# Comparing nanobody mutations against a Roadblock/LC7 domain

The target is a Roadblock/LC7 domain-containing protein. The modelled site spans several β-strands and the neighbouring helix and loop residues, mixing hydrophobic side chains with polar groups and accessible backbone.

Target sequence: MFKMDEIKNFINDLGITAFENNIKIAGLAIVSDSGTIVFQTDNWDLTNHGTKIINIVKGDSSFVLNDLEFTVVDTNTEGIVATNNGGMGHVIFVPFQGGVLVSYAMPQADPPKALTFLKTYTNELNGKV

Starting nanobody (VHH): QVQLVESGGGLVQPGGSLRLSCAASGFTFKKYLMIWVRQAPGKGPEWIAYINSDGLSYRDDSTKGRFTISRDNAKNTLYLQMTSLKPEDTALYYCARWNFPSKAEFYRGPGTQVTVSS

The predicted pose of the binder on its target:
Amino acid sequence: MFKMDEIKNFINDLGITAFENNIKIAGLAIVSDSGTIVFQTDNWDLTNHGTKIINIVKGDSSFVLNDLEFTVVDTNTEGIVATNNGGMGHVIFVPFQGGVLVSYAMPQADPPKALTFLKTYTNELNGKV
Amino acid sequence: QVQLVESGGGLVQPGGSLRLSCAASGFTFKKYLMIWVRQAPGKGPEWIAYINSDGLSYRDDSTKGRFTISRDNAKNTLYLQMTSLKPEDTALYYCARWNFPSKAEFYRGPGTQVTVSS
């Protein structure tokens, strides 16, 4: 099982690398296939939304999260990008073995770049959630 | 009530350095993404850096690595270290708390003036 110290190291490494590579993400969460929120950054409260997040990955075309409406604009084998029509940013979902890595990207982000970046981190999550 | 109070601005020569501080009160500081914004006369606001409490941060490419954002959650304080200052950095600098990710609500302080001039 993925321990809290391991999660903190994962988030710290991801955050440093995101900064170095100009990946404009502002929130992160790890959600298990059962809908348990294994981790969420303090600034992004997804409490009680884990099952909703898993269902989105299964095929929703639009959804509301934290009172913002998002429309799925890209779906591929690596993940899903959804964008807020009001310009408030993007949510990126990257499935891994056992759950989903979820990130909030700033309006100025490049979502395909952020998705590719996040995918490189899912190997460390596979089978640990 | 939410309060943000900036300090550390002033007059500085080109090439100089300043450290701006933003003292926060009235909310749980570590729960929020914090932003430094600057606004020069006659220009729109420019987001120059942000940082969350879990190590996710960004700084705008326009500063060319000269500005560093940081925070001390125990002291409820946000910082901006500015180096190699140029006349085009002259602006009112203010910090903001974004009520992320709910609708575009944010609270800002009154700002601290930075003037870079010989």

All structures and changes in binding described here are computational predictions, not measurements. Residues are numbered sequentially along each chain, without an antibody numbering scheme. Each candidate is made from and compared with the parent, meaning the best design so far, and mutations are always in the nanobody.

## D54G/P101G

With D54G in CDR2 and P101G in CDR3, the predicted effect is strongly negative. In the parent, D54 rests against target T41 and hydrogen-bonds to the backbone of target D42, while P101 sits against target W44, N66 and Y104. Glycine removes both side chains and probably loosens both loops. The candidate has no reliable bound structure, and this comparison cannot divide the loss between the two mutations.

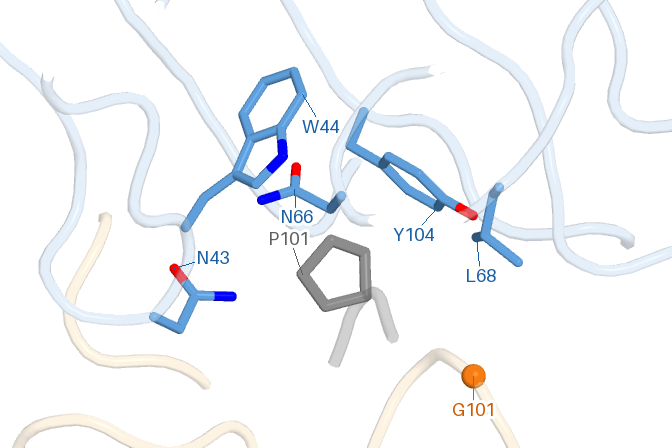
P101G overlaid on the parent's pose, with the old side chain in gray, the new residue in orange and target N43, W44, N66, L68 and Y104 in blue. Dashes in these pictures mark polar contacts in a single prediction; the text counts only contacts that most of the models share.

## Y50L

Y50L, in CDR2, comes out far behind in the prediction. The tyrosine lies against target I25, A26 and M106 and hydrogen-bonds to the I25 backbone. Leucine is hydrophobic too, but it is shorter and has no hydroxyl. Its placement is uncertain, though losing both the ring and the hydrogen bond is a plausible cause.

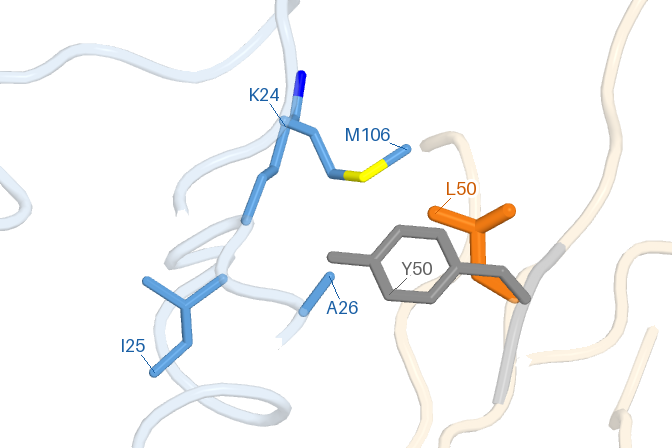
Y50L overlaid on the parent's pose, beside target K24, I25, A26 and M106.

## R59Y

The predicted effect of R59Y is also strongly negative. This CDR2 arginine leans on F19 in a target helix. Tyrosine might seem a natural partner for phenylalanine, yet no dependable binding arrangement emerges. Arginine's long, flexible chain may reach the ring in a way that a stiffer aromatic cannot.

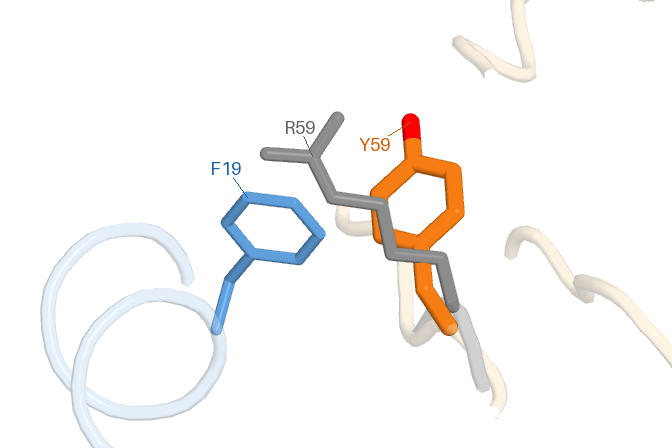
R59Y superimposed on the parent's pose, next to target F19.

## A104W

A104W puts the candidate behind in the prediction. The small CDR3 alanine contacts M88 in a target loop. Tryptophan offers much more hydrophobic surface, which helps only where there is room to bury it. Crowding is a reasonable guess, but the mutant complex is too uncertain to show it.

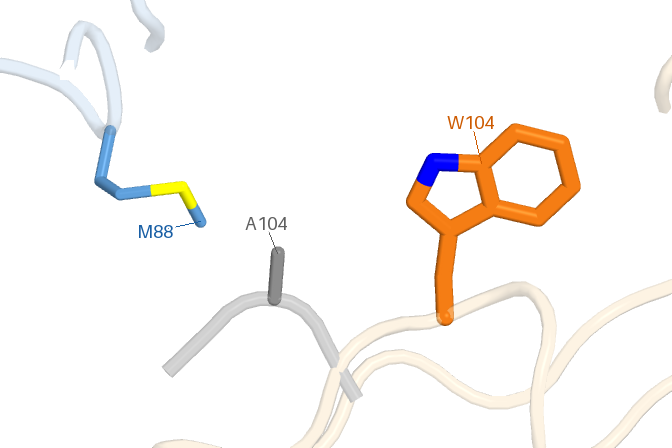
A104W overlaid on the parent's pose, with target M88.

## G55L/K103P

Combining G55L in CDR2 with K103P in CDR3 has a negative predicted effect. Both original residues are peripheral: G55 grazes target G15, and K103 grazes target L68 and M88. Neither replacement can be placed reliably. Loop shape may be the issue, since glycine allows backbone angles that leucine disfavors and proline restricts the backbone sharply. Either mutation could be responsible.

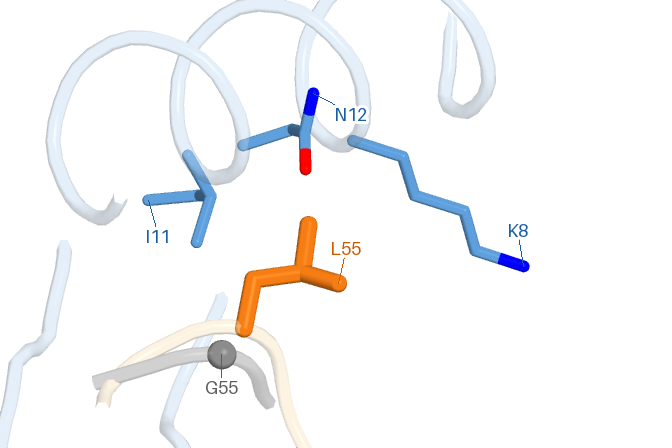
G55L with target K8, I11 and N12.

## F100W

F100W comes out behind the parent in the prediction. From CDR3, F100 nestles among target A26, N43, W44 and Y104, a partly aromatic patch well suited to a phenyl ring. The larger indole may not fit the same space, although there is no trustworthy mutant pose to confirm that.

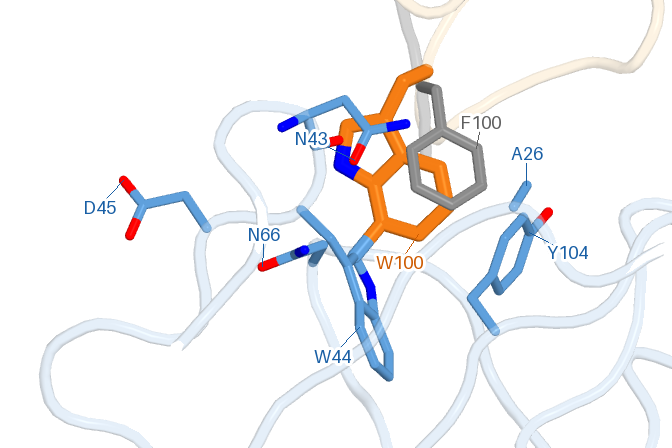
F100W among target A26, N43, W44, D45, N66 and Y104.

## S57F

For S57F in CDR2, the predicted effect is negative. The serine only brushes target F19, so there is little direct contact to lose. Phenylalanine could in principle stack against that ring, but the model does not settle on a bound arrangement. A bulky, rigid group may be hard to accommodate here.

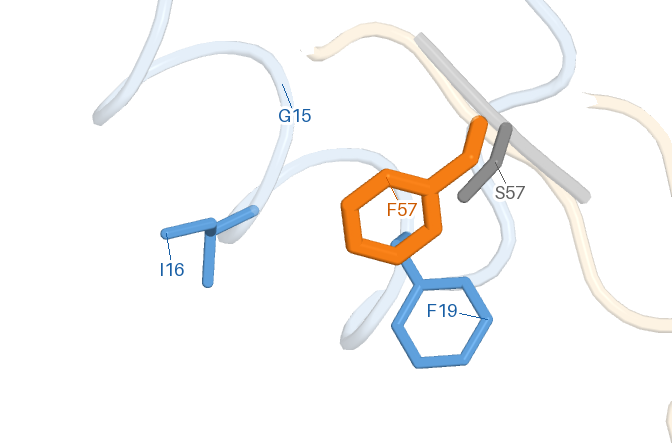
S57F with target G15, I16 and F19.

## L56R

The L56R candidate falls behind in the prediction, so the starting design is still the parent. L56 in CDR2 covers target I25, A26 and G27, a nonpolar stretch running into a strand. Where the arginine would go is unclear, but burying its charge there without a partner would probably be costly.

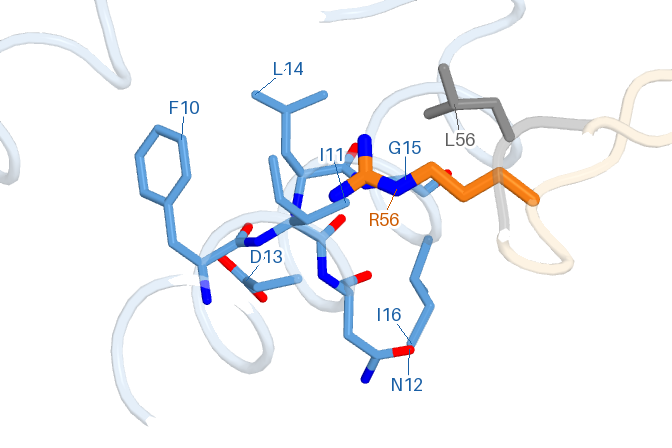
L56R laid over the parent's pose, with target residues F10 through I16.

## S57K

S57K comes out far ahead in the prediction and becomes the parent. Where serine hardly reaches target F19, lysine lies against it. Given the S57F result, the likely advantage is a slender, flexible chain that can meet the ring while leaving its charged tip in water. The gain comes despite nanobody N52 losing its hydrogen bond to the backbone of target A26.

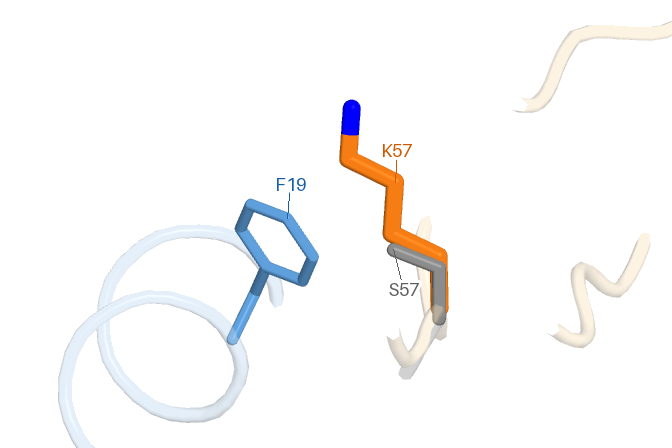
S57K beside target F19.

## D54G

Made alone on the S57K parent, D54G has a strongly negative predicted effect. It removes the side chain that contacts target T41 at the point where CDR2 hydrogen-bonds to the target D42 backbone, and the complex is no longer modelled reliably. Any relief of repulsion between the two aspartates is apparently outweighed. D54G could therefore explain much of the D54G/P101G result, though that does not show P101G to be harmless.

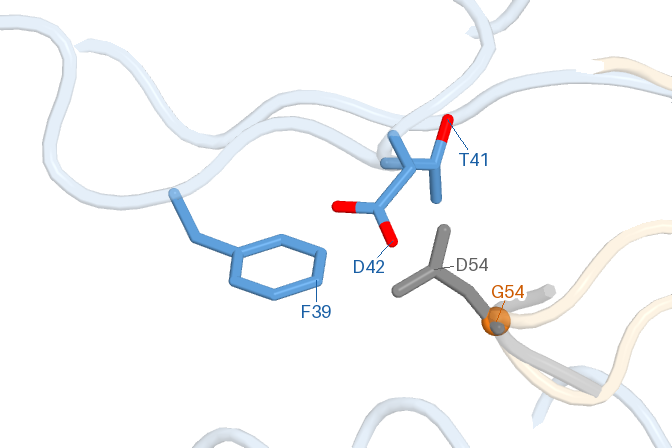
D54G with target F39, T41 and D42.

## N52L/G55L

The CDR2 pair N52L/G55L lands far behind in the prediction. In the parent, N52 both touches and hydrogen-bonds to target N43, while G55 just skims target G15. Leucine is close to asparagine in size but cannot make side-chain hydrogen bonds, which may be part of the cost. The mutant pose is unresolved, and since G55L also appears in the unfavorable G55L/K103P pair, the loss cannot be pinned on N52L.

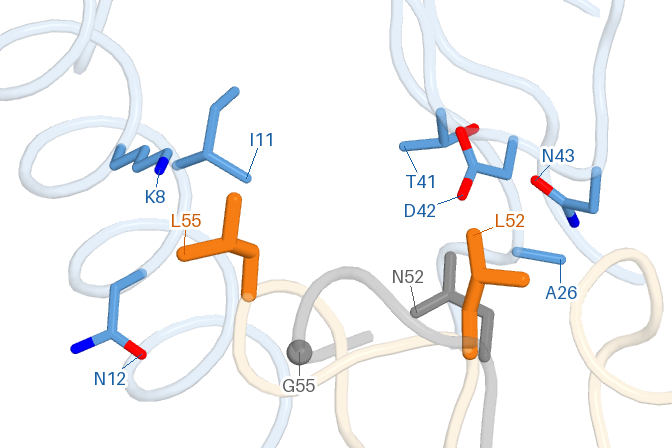
N52L/G55L with target K8, I11, N12, A26, T41, D42 and N43.

## K30R/P101N

With K30R in CDR1 and P101N in CDR3, the predicted effect is positive, and both are carried forward. R30 keeps the salt bridge that lysine makes with target D42. N101 gives up proline's close contacts with target W44, N66 and Y104, and only brushes target D45 and N66.

The compensation may lie elsewhere. Nanobody L33 now meets target M106, nanobody W98 meets target Y104, and nanobody N52 regains its hydrogen bond to the target A26 backbone, although nanobody F100 loses contact with target N43. Removing proline may let the interface settle differently, but neither mutation is tested alone, so the credit belongs to the pair.

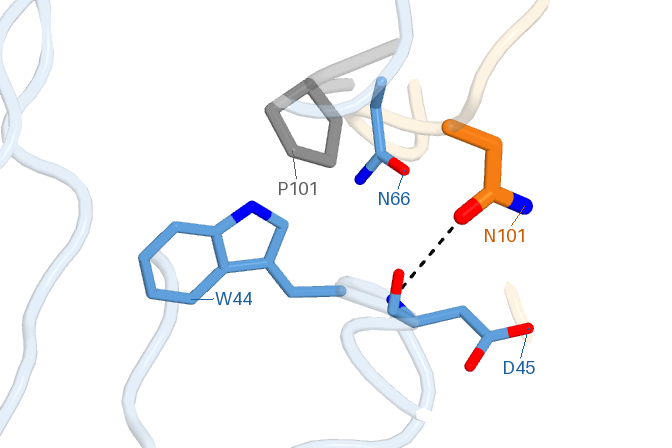
P101N with the earlier nanobody laid onto the new pose, near target W44, D45 and N66.

## D54S

D54S comes out far behind its parent in the prediction. Serine still contacts target T41 and removes the like-charge pairing with target D42, but the hydrogen bond to the D42 backbone is gone. Together with D54G, this suggests that the bond is worth more than the repulsion costs. Two nearby acidic residues are not automatically a defect.

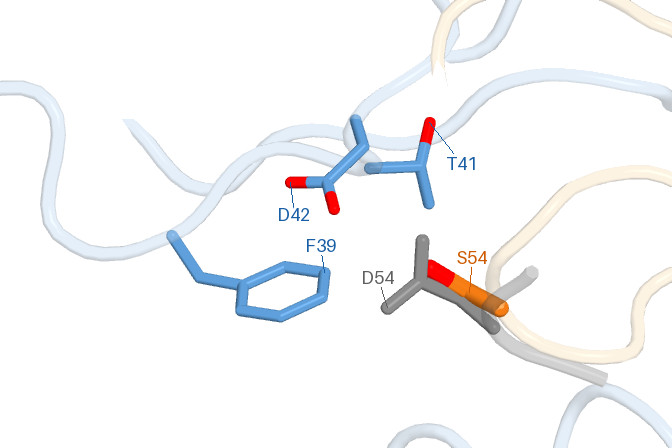
D54S beside target F39, T41 and D42.

## S102R

The predicted effect of S102R in CDR3 is roughly neutral, and the parent keeps its serine. S102 lightly touches target N66 and D67. R102 forms a backbone-to-backbone hydrogen bond with N66 and lies against target D67 and L68. Nanobody F100 also gains contacts with target G27 and N43, and nanobody K103 with target D67. These additions do not explain the tie; perhaps ordering and desolvating an arginine offsets them.

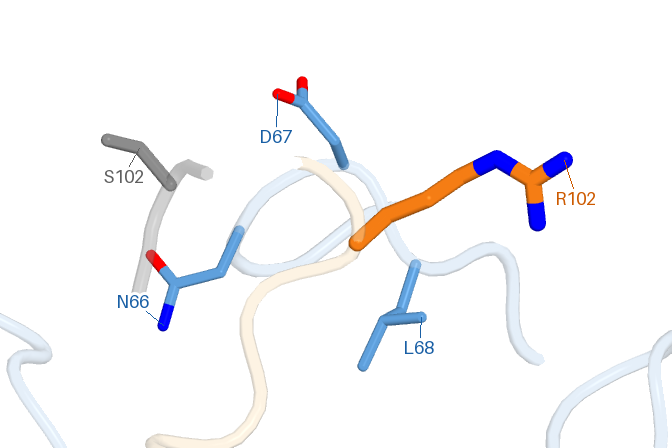
S102R with the parent laid onto the candidate's pose, alongside target N66, D67 and L68.

## Y58G

Y58G moves the candidate ahead in the prediction and is kept. The CDR2 tyrosine rests against target K24, whereas glycine makes only glancing contact with target F19. The local contacts do not account for the improvement. One possibility is that removing the ring, or freeing the backbone, lets neighbouring residues approach the target more comfortably.

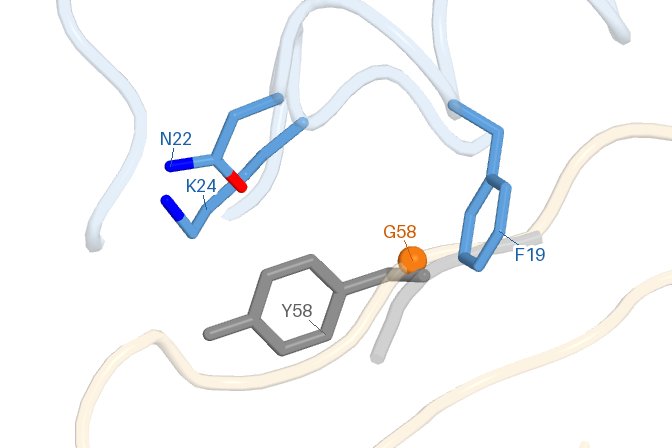
Y58G with target F19, N22 and K24.

## K31S

For K31S in CDR1, the predicted effect is negative, so lysine stays. K31 sits at the fringe of target D42 and N43, and serine retains only a faint contact with N43. Charge acts beyond touching distance, so the loss may reflect weaker attraction to the acidic D42.

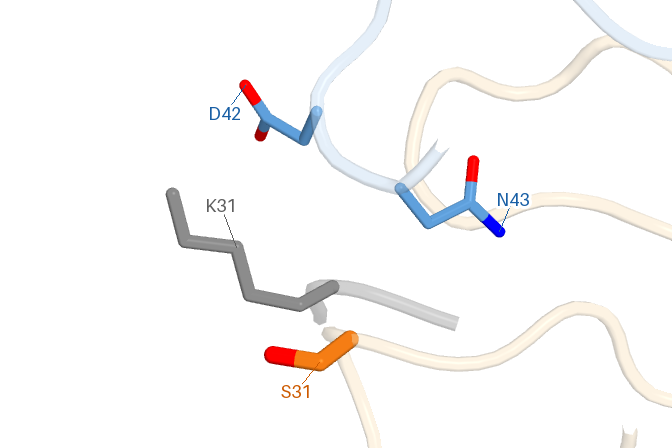
K31S near target D42 and N43.

## The best design: K30R/S57K/Y58G/P101N

The best design of the series comes out far ahead of the start in the prediction, and its interface is modelled with confidence.

Final sequence: QVQLVESGGGLVQPGGSLRLSCAASGFTFRKYLMIWVRQAPGKGPEWIAYINSDGLKGRDDSTKGRFTISRDNAKNTLYLQMTSLKPEDTALYYCARWNFNSKAEFYRGPGTQVTVSS

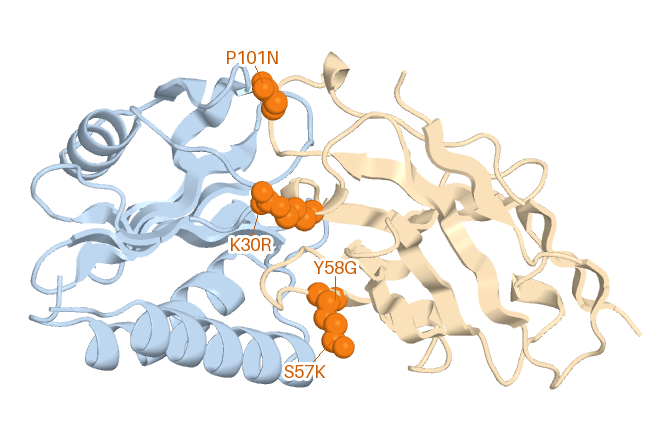
The final complex, with the target in pale blue, the nanobody in pale orange and K30R/S57K/Y58G/P101N marked by orange spheres.

## What this target wants from a binder

The predictions favor closely fitted hydrophobic and aromatic side chains over the target's I25–G27 stretch and nearby W44, Y104 and M106. Nanobody Y50 supplies a ring and a hydrogen bond to the target backbone, L56 an aliphatic surface, and F100 a phenyl ring that fares better than an indole. Nanobody L33 and W98 extend this patch. In the final model, framework W47 and D61 also hydrogen-bond to target Q108 and N22, respectively, though none of these four positions is tested by mutation.

At the target's T41–N43 loop, the predictions favor specific polar partners. Aspartate at nanobody position 54 has the clearest support. It is accompanied by the hydrogen bonds of N52 and by positive charges at nanobody positions 30 and 31.

Around target F19, long, flexible, basic side chains are preferred at nanobody positions 57 and 59, with glycine between them. Aromatic residues fare worse at all three positions. In CDR3, asparagine at 101 is favored in combination with R30.

The predictions argue against shortening D54, replacing Y50 with leucine, putting arginine at 56 or placing tryptophan at 100 or 104. Leucine at 55 is also suspect, though it appears only in pairs. Extra contacts alone are a poor guide here: S102R adds several with no predicted benefit, while Y58G removes a side chain and comes out ahead.